Q: The target is a polymerase nucleotidyl transferase domain-containing protein from Verrucomicrobiota, with this sequence: MNHATFSRKGGRARSLAKTIANRAKAVAYWEARRSGRATAARRRSPPPAPAVIGQLLADYCRRVGITRLELFGSTARGQAKAGSDVDLIATFRDNPGLRFFTMEDEMAAILGVPVHLLTRDAVDEMTNPYRRASILADAKEL

The starting design is a 63-residue minibinder: MPFTEEDLEIIRELARQFGKRNLRAARRKIRKFVEHVFPGNPERRAEQFEEILEVFEEFAAEQ

Predicted starting complex, target first:
Amino acid sequence: MNHATFSRKGGRARSLAKTIANRAKAVAYWEARRSGRATAARRRSPPPAPAVIGQLLADYCRRVGITRLELFGSTARGQAKAGSDVDLIATFRDNPGLRFFTMEDEMAAILGVPVHLLTRDAVDEMTNPYRRASILADAKEL
Amino acid sequence: MPFTEEDLEIIRELARQFGKRNLRAARRKIRKFVEHVFPGNPERRAEQFEEILEVFEEFAAEQ
Repeated sequence: MNHATFSRKGGRARSLAKTIANRAKAVAYWEARRSGRATAARRRSPPPAPAVIGQLLADYCRRVGITRLELFGSTARGQAKAGSDVDLIATFRDNPGLRFFTMEDEMAAILGVPVHLLTRDAVDEMTNPYRRASILADAKEL
Repeated sequence: MPFTEEDLEIIRELARQFGKRNLRAARRKIRKFVEHVFPGNPERRAEQFEEILEVFEEFAAEQ
């Protein structure tokens, strides 16, 4: 089996397909969050296991310059339910700039569930020490 | 610093997602962005928030 050949041929086509899929998922996700309950009911899948999340996002992190990715919240505690967000903390090599706007939706498209993304710098500067401690107590490096 | 073409397309995409009817949600997303990308720099956050919001509103009005 030749996975490498398949990956090489898919670079540009995969990028276009990913852009199209991300756009469609972002619109559907955004409309679900805006409209509330009916659309939330349609997204009943629980998040993937932490190891699977790490595997699914590894290539994405490399491409966008995330050098460390951590899981927190209910998924990190093994308590995620259908409709739960995947809560992530990203450490960036360089400031992501406006690309940060698209990353939650891009990650959500890869994982098939909603993503709540924080930067490590913002977590480190949280003024609420109880929230910071709660987040960091749960944190699990992926 | 001036917005690049990629920056403008990102803001235009936000305007498509939220439109002018959902300005409150758009403002929350812009707030989250500046808080996470400009930690420790309140003046820079305020400047970037205003700049992004202005361009967002212009694109939203074009729809």

Where do they meet?

A: The binder's three helices gather around the target's Leu98, Phe100 and Phe101, a hydrophobic patch bordered by Arg99 and Glu104. The end of helix 2 and the following loop reach the target's Leu117 to Thr119 strand and the helix carrying Asp121, Ala122 and Glu125. Residues numbered 95 and above are the target's; lower numbers are the binder's unless stated. All structures and binding effects here come from a model and are not experimental findings.

Q: The first candidate puts glutamine in place of His36, which lies against Phe100, Leu118, Thr119 and Ala122 and hydrogen-bonds through its backbone to Thr119. What happens?

A: Predicted binding is much stronger, and this becomes the current lead. The binder shifts, and Pro39 takes over the Ala122 contact. Gln36 keeps the other contacts and adds a hydrogen bond to Thr119's backbone. Its flexible amide probably suits the strand's edge better than a ring does.

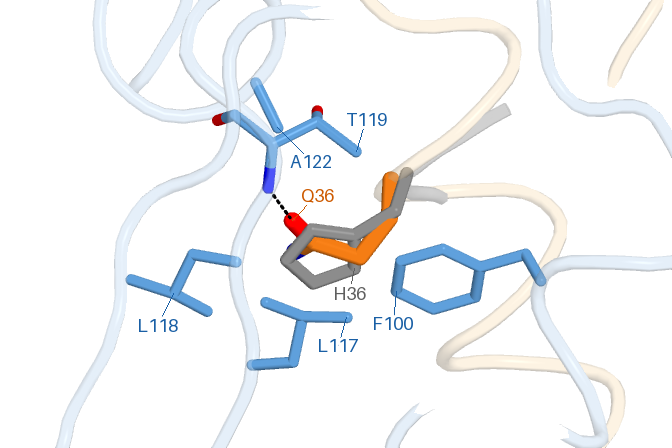
Glutamine in place of His36 near Phe100, Leu118 and Thr119, with the old side chain gray, the new one orange and target residues blue. Throughout, dashed lines are the polar contacts of just the one model drawn; the description keeps to bonds found in a majority of the models.

Q: Next come arginine in place of Glu13, arginine in place of Phe33 and alanine in place of Pro42. Glu13 grazes the target's Arg34, Phe33 covers Gly97, Leu98, Phe100 and Phe101, and Pro42 has no lasting contact.

A: This is a poorer predicted binder. Arg33 keeps both phenylalanines, hydrogen-bonds to Phe101's backbone and forms a salt bridge with Glu104. In the shifted pose, however, Lys32 loses its own bridge to Glu104, and Lys29 and Ile30 leave Phe101. Those losses may outweigh the gains, though no single swap can be blamed.

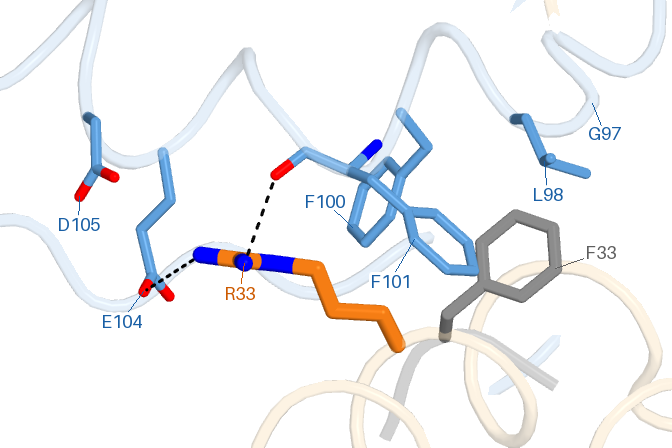
Arginine in place of Phe33, with Leu98, Phe100, Phe101 and Glu104.

Q: What about arginine in place of Glu35, leucine in place of Phe38 and phenylalanine in place of Pro39? Glu35 brushes Ala122, Phe38 brushes Asn95, and Pro39 rests on Asp121, Ala122 and Glu125.

A: Predicted binding is much weaker. Phe39 misses Ala122, Leu38 has no stable contact, and Ile52 leaves Phe101 as the binder moves. Replacing proline and its neighbor may reshape the loop.

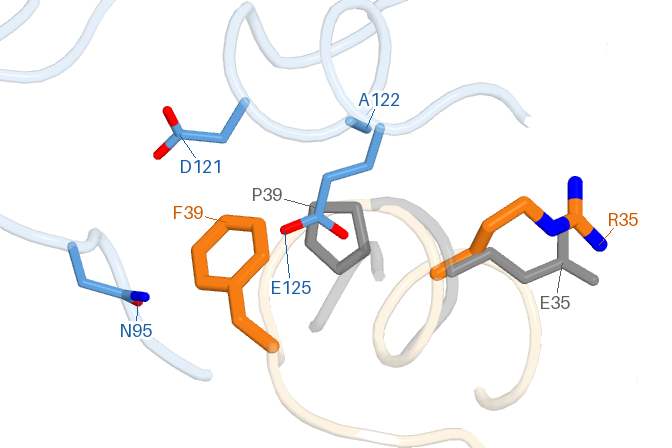
Phenylalanine in place of Pro39 and arginine in place of Glu35 near Asp121, Ala122 and Glu125, with the old binder overlaid on the new pose.

Q: And leucine in place of Glu51, a helix 3 residue that stays off the target?

A: The score is about level. The pose moves, but Leu51 finds no hydrophobic partner on the target.

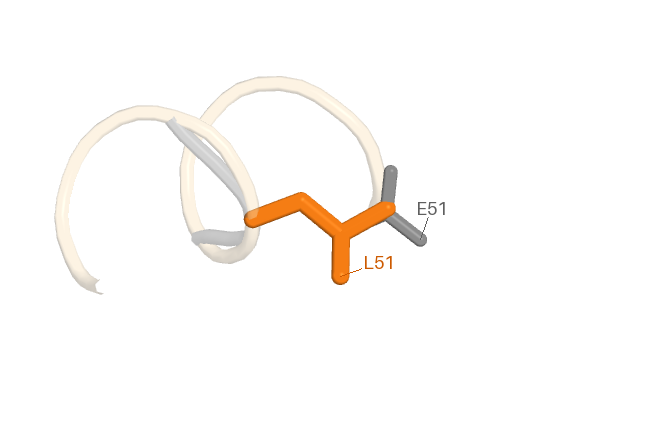
Leucine in place of Glu51, with the old binder overlaid on the new pose and no target residue close enough to draw.

Q: Take glutamine in place of Glu13, lysine in place of Phe33 and leucine in place of Val34. Glu13 skims the target's Arg34, Phe33 covers the hydrophobic patch, and Val34 makes no regular contact.

A: This candidate is superior by the score and becomes the current lead, keeping Gln36. Lys33 lies along Phe100 and Phe101 and takes over the Glu104 salt bridge from Lys32. Leu34 reaches Phe101, while Gln13 only grazes Thr102. With the pose shifted, Ile10 gains Thr102, Val37 gains Gly97 and Ile52 gains Leu98. Arg33 also bridged to Glu104, so that bridge alone seems insufficient. Leucine's extra reach may help, but the swaps share the credit.

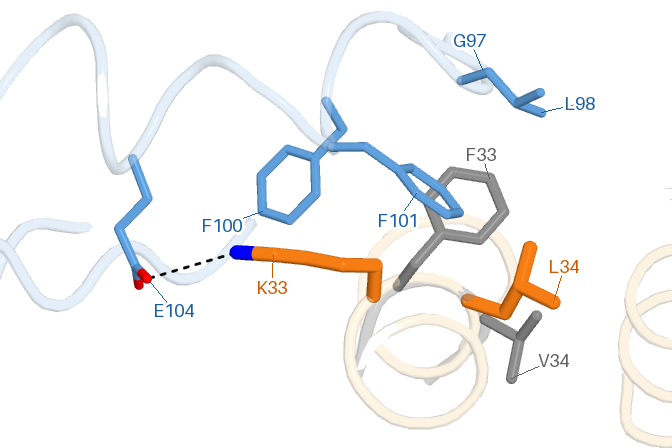
Lysine in place of Phe33 and leucine in place of Val34, with Phe100, Phe101 and Glu104.

Q: What does leucine in place of Lys20 do? That loop residue has no lasting target contact.

A: Predicted binding is essentially unchanged. Leu20 also stays clear of the target, which probably explains why.

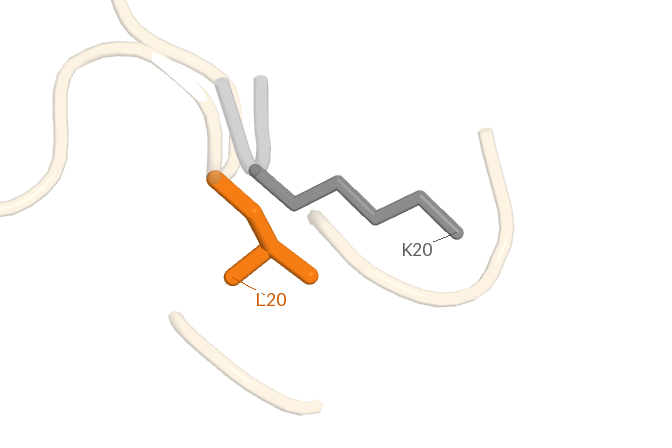
Leucine in place of Lys20, with no target residue near enough to show.

Q: Now consider tyrosine in place of Phe3, serine in place of Glu6 and alanine in place of Leu34. The old residues touch Leu98, Arg99 and Phe101, respectively.

A: The result is a far poorer predicted binder. Tyr3 still meets Leu98, but Ser6 loses Arg99 and Ala34 hardly reaches Phe101. The binder shifts, and Ile10 leaves Thr102. The shorter side chains plausibly cover too little of the site, even though Lys29 gains a salt bridge with Asp105.

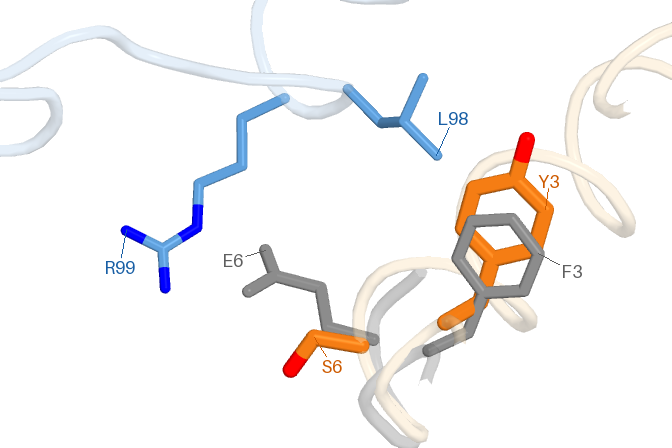
Tyrosine in place of Phe3 and serine in place of Glu6, beside Leu98 and Arg99.

Q: How about glycine in place of Glu43, in helix 3 and off the interface?

A: It scores about the same, despite a change in pose. Gly43 makes no stable contact either. Glycine can loosen a helix, but no clear cost shows here.

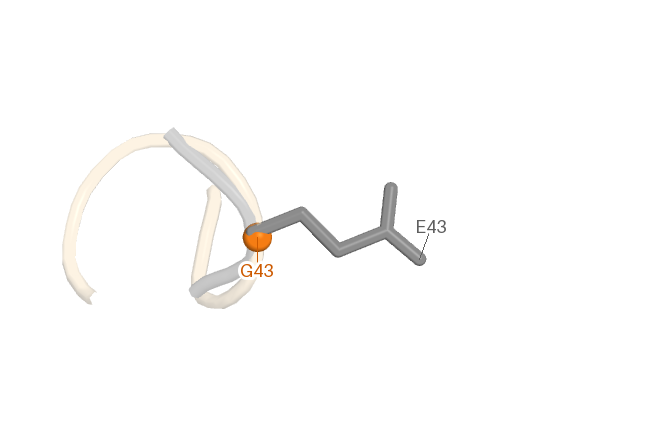
Glycine in place of Glu43, with no target residue in drawing range.

Q: Asp7 sits against Leu98. What comes of glutamate in place of Asp7?

A: Predicted binding holds steady. Glu7 keeps both the charge and the Leu98 contact, so the extra length seems to be tolerated.

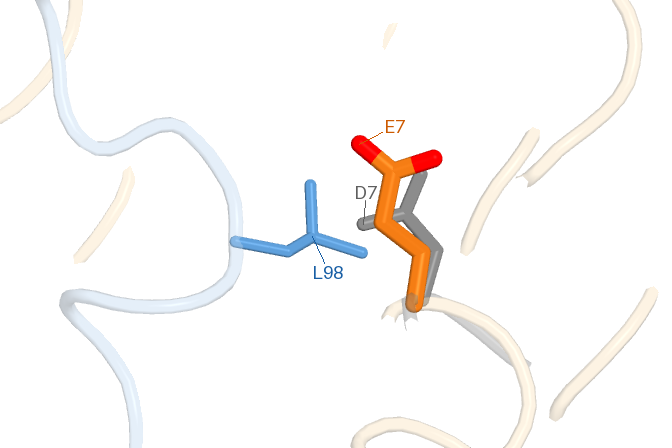
Glutamate in place of Asp7, next to Leu98.

Q: And alanine in place of Pro42 by itself, where the proline stays off the target?

A: It is neither a better nor a poorer predicted binder. Ala42 stays off the target too. This hints that the swaps at 13 and 33 drove the earlier setback, although the lead has since changed.

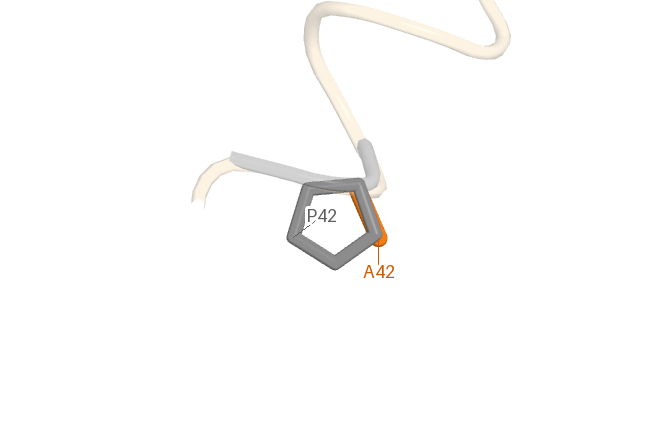
Alanine in place of Pro42, with no target residue close enough to draw.

Q: Another candidate has tyrosine in place of Asp7, methionine in place of Lys33 and alanine in place of Pro39. Asp7 touches Leu98, Lys33 spans both phenylalanines and pairs with Glu104, and Pro39 meets Asp121, Ala122 and Glu125.

A: It is far inferior by the score. All the new residues keep the old packing partners, but uncharged Met33 cannot form the salt bridge. That loss may matter, as may a looser loop without proline; the effects cannot be separated.

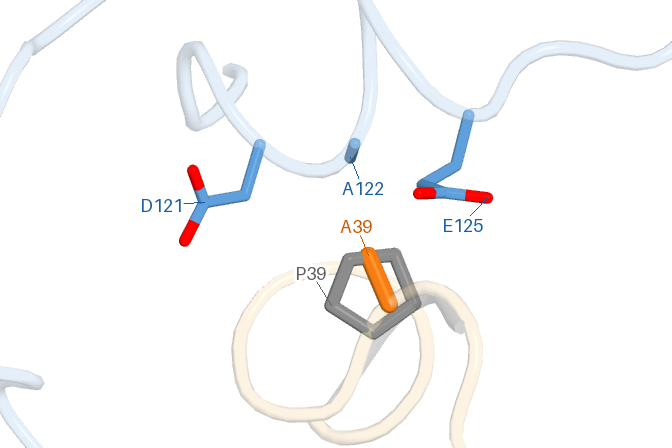
Alanine in place of Pro39, with Asp121, Ala122 and Glu125.

Q: What if lysine in place of Arg27 joins alanine in place of Pro42 and glycine in place of Glu43? None of the old residues steadily touches the target.

A: Predicted binding is much weaker. The new residues also stay clear, yet the binder moves: Phe3 leaves Leu98, and Ile52 leaves Leu98 and Phe101. The swaps at 42 and 43 are each neutral alone, but together they may unsettle helix 3. Arg27 could also play a part.

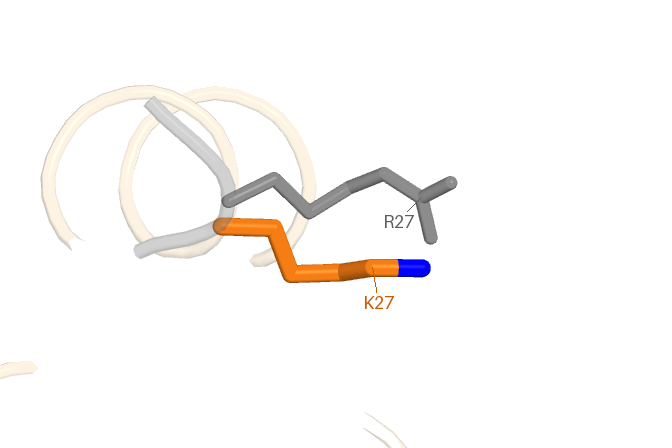
Lysine in place of Arg27, with the old binder overlaid on the new pose and no target residue near enough to show.

Q: Consider proline in place of Leu23, serine in place of Gln36 and alanine in place of Gly40. Leu23 is off the interface, Gln36 touches Phe100 and Leu118 and bonds to Thr119, and Gly40 skims Glu125.

A: By the score, this is markedly inferior. Ala40 now rests on Glu125, but Ser36 loses Leu118 and the side-chain hydrogen bond to Thr119's backbone. Serine is probably too short, and Pro23 may also strain helix 2.

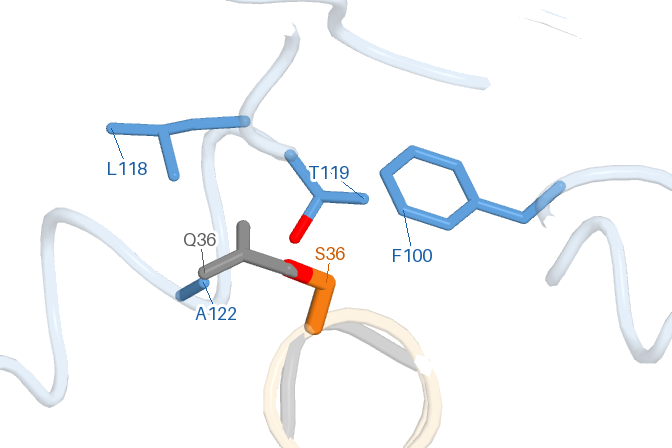
Serine in place of Gln36 near Phe100, Leu118 and Thr119, with the old binder overlaid on the new pose.

Q: Val37 nestles against Gly97 and Phe100, its backbone hydrogen-bonded to Asn95. How does tyrosine in place of Val37 fare?

A: It makes a much poorer predicted binder. Tyr37 hydrogen-bonds to Asn95 and touches Pro96, Phe100 and Thr119, and Asp7 and Gln36 gain hydrogen bonds. But Leu14 and Ile30 lose Phe101, and Lys33 loses Phe100. The large ring seems to disturb central hydrophobic packing that the new polar contacts cannot replace.

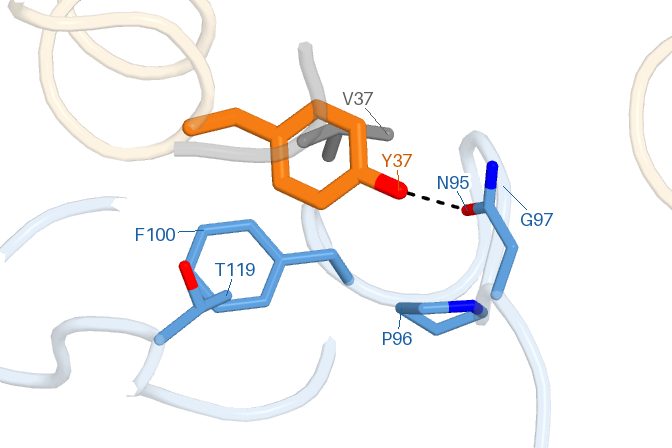
Tyrosine in place of Val37, with Asn95, Pro96, Gly97, Phe100 and Thr119.

Q: What about lysine in place of Arg27 alone, at that position off the interface?

A: Predicted binding is much the same, and Lys27 makes no lasting contact. Each swap in the 27, 42 and 43 trio is therefore tolerated singly, which points to the combination as the problem.

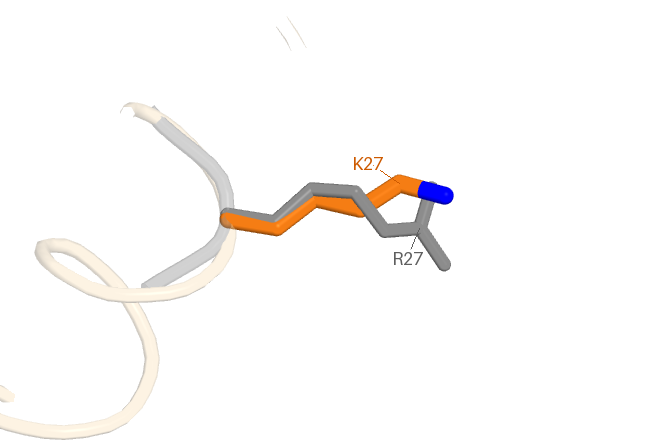
Lysine in place of Arg27, with no target residue in drawing range.

Q: Next are aspartate in place of Glu6, phenylalanine in place of Ile30 and serine in place of Val37. Glu6 touches Arg99, Ile30 touches Phe101, and Val37 meets Asn95, Gly97 and Phe100.

A: The candidate is greatly inferior by the score, and its placement is too uncertain to read contacts from. Crowding at 30 or lost hydrophobic surface at 37 could contribute, but both are guesses.

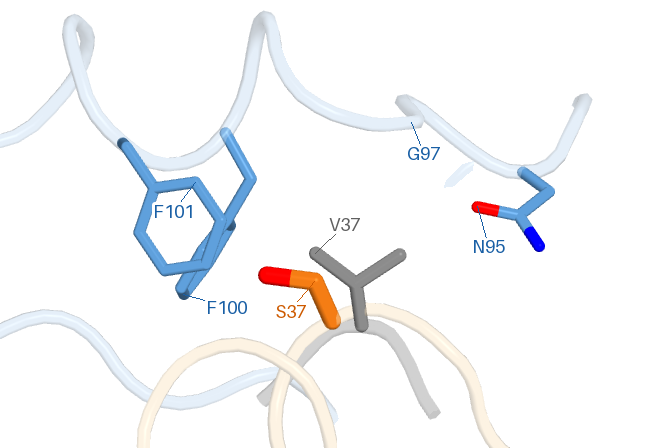
Serine in place of Val37, with Asn95, Gly97, Phe100 and Phe101.

Q: And histidine in place of Pro39, which leans on Asp121, Ala122 and Glu125?

A: Predicted binding is weaker. His39 touches the same residues, so the contacts do not explain it. Proline's rigid ring may hold the loop in shape, which would also fit the candidates carrying phenylalanine or alanine there.

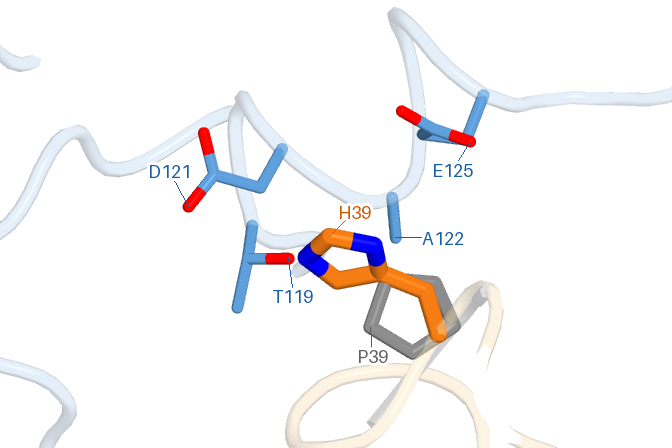
Histidine in place of Pro39 near Asp121, Ala122 and Glu125, with the old binder overlaid on the new pose.

Q: Take phenylalanine in place of Asp7, isoleucine in place of Leu34 and lysine in place of Gln36. Asp7 touches Leu98, Leu34 touches Phe101, and Gln36 sits by Phe100 and Leu118, bonded to Thr119.

A: This is a far poorer predicted binder, and the model cannot place it reliably. Lysine lacks glutamine's amide and isoleucine branches closer to the backbone than leucine, but the cause remains unresolved.

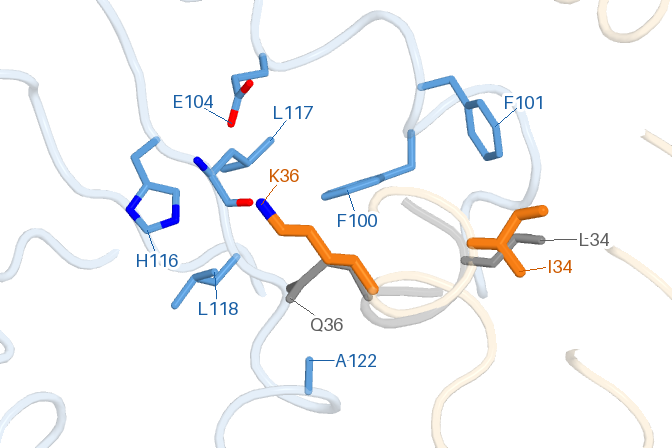
Lysine in place of Gln36 and isoleucine in place of Leu34 near Phe100, Phe101 and Leu118, with the variant overlaid on the earlier design's pose.

Q: What does glutamate in place of Arg44 do? It is in helix 3, without a regular target contact.

A: The score hardly moves. Glu44 also stays off the target, so the reversed charge apparently matters little.

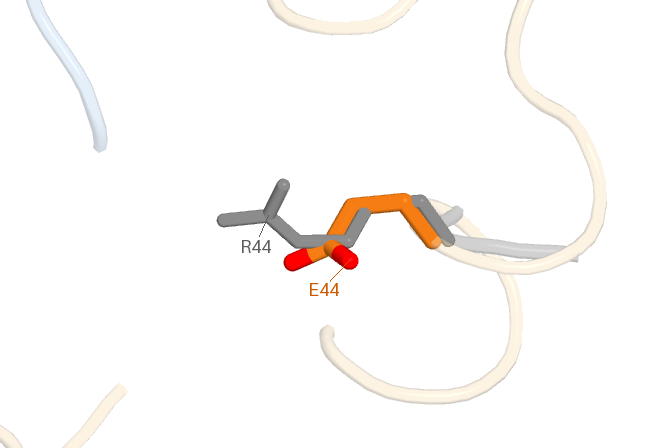
Glutamate in place of Arg44, with no target residue close enough to draw.

Q: Which design is best overall?

A: The current lead, carrying Gln13, Lys33, Leu34 and Gln36. Its predicted binding is much stronger than the starting design's, and its interface is modelled with confidence. Its sequence is: MPFTEEDLEIIRQLARQFGKRNLRAARRKIRKKLEQVFPGNPERRAEQFEEILEVFEEFAAEQ

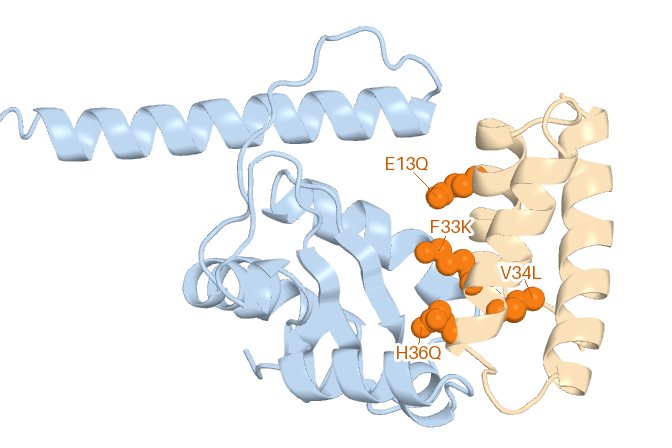
The whole final complex, with the target pale blue, the binder pale orange and side chains that differ from the start as orange spheres.

Q: What does this target want from a binder?

A: The predictions favor broad hydrophobic cover of Leu98 and Phe101, supplied by Phe3, Ile10, Ile11, Leu14, Ile30, Leu34 and Ile52, with Glu6 reaching Arg99. The clearest single gain is glutamine at 36, whose amide reaches Thr119's backbone. Compact valine suits 37, beside Gly97 and Phe100, and proline suits 39. Lysine at 33 can lie along the phenylalanines and pair with Glu104, though its benefit appears only alongside Gln13 and Leu34.

The predictions argue against a bulky ring at 37, replacing Pro39 and, less certainly, short side chains at 6, 34 and 36. New hydrogen bonds do not appear to repay lost packing around Phe101. Single swaps away from the interface change little, but combining them can sharply weaken predicted binding.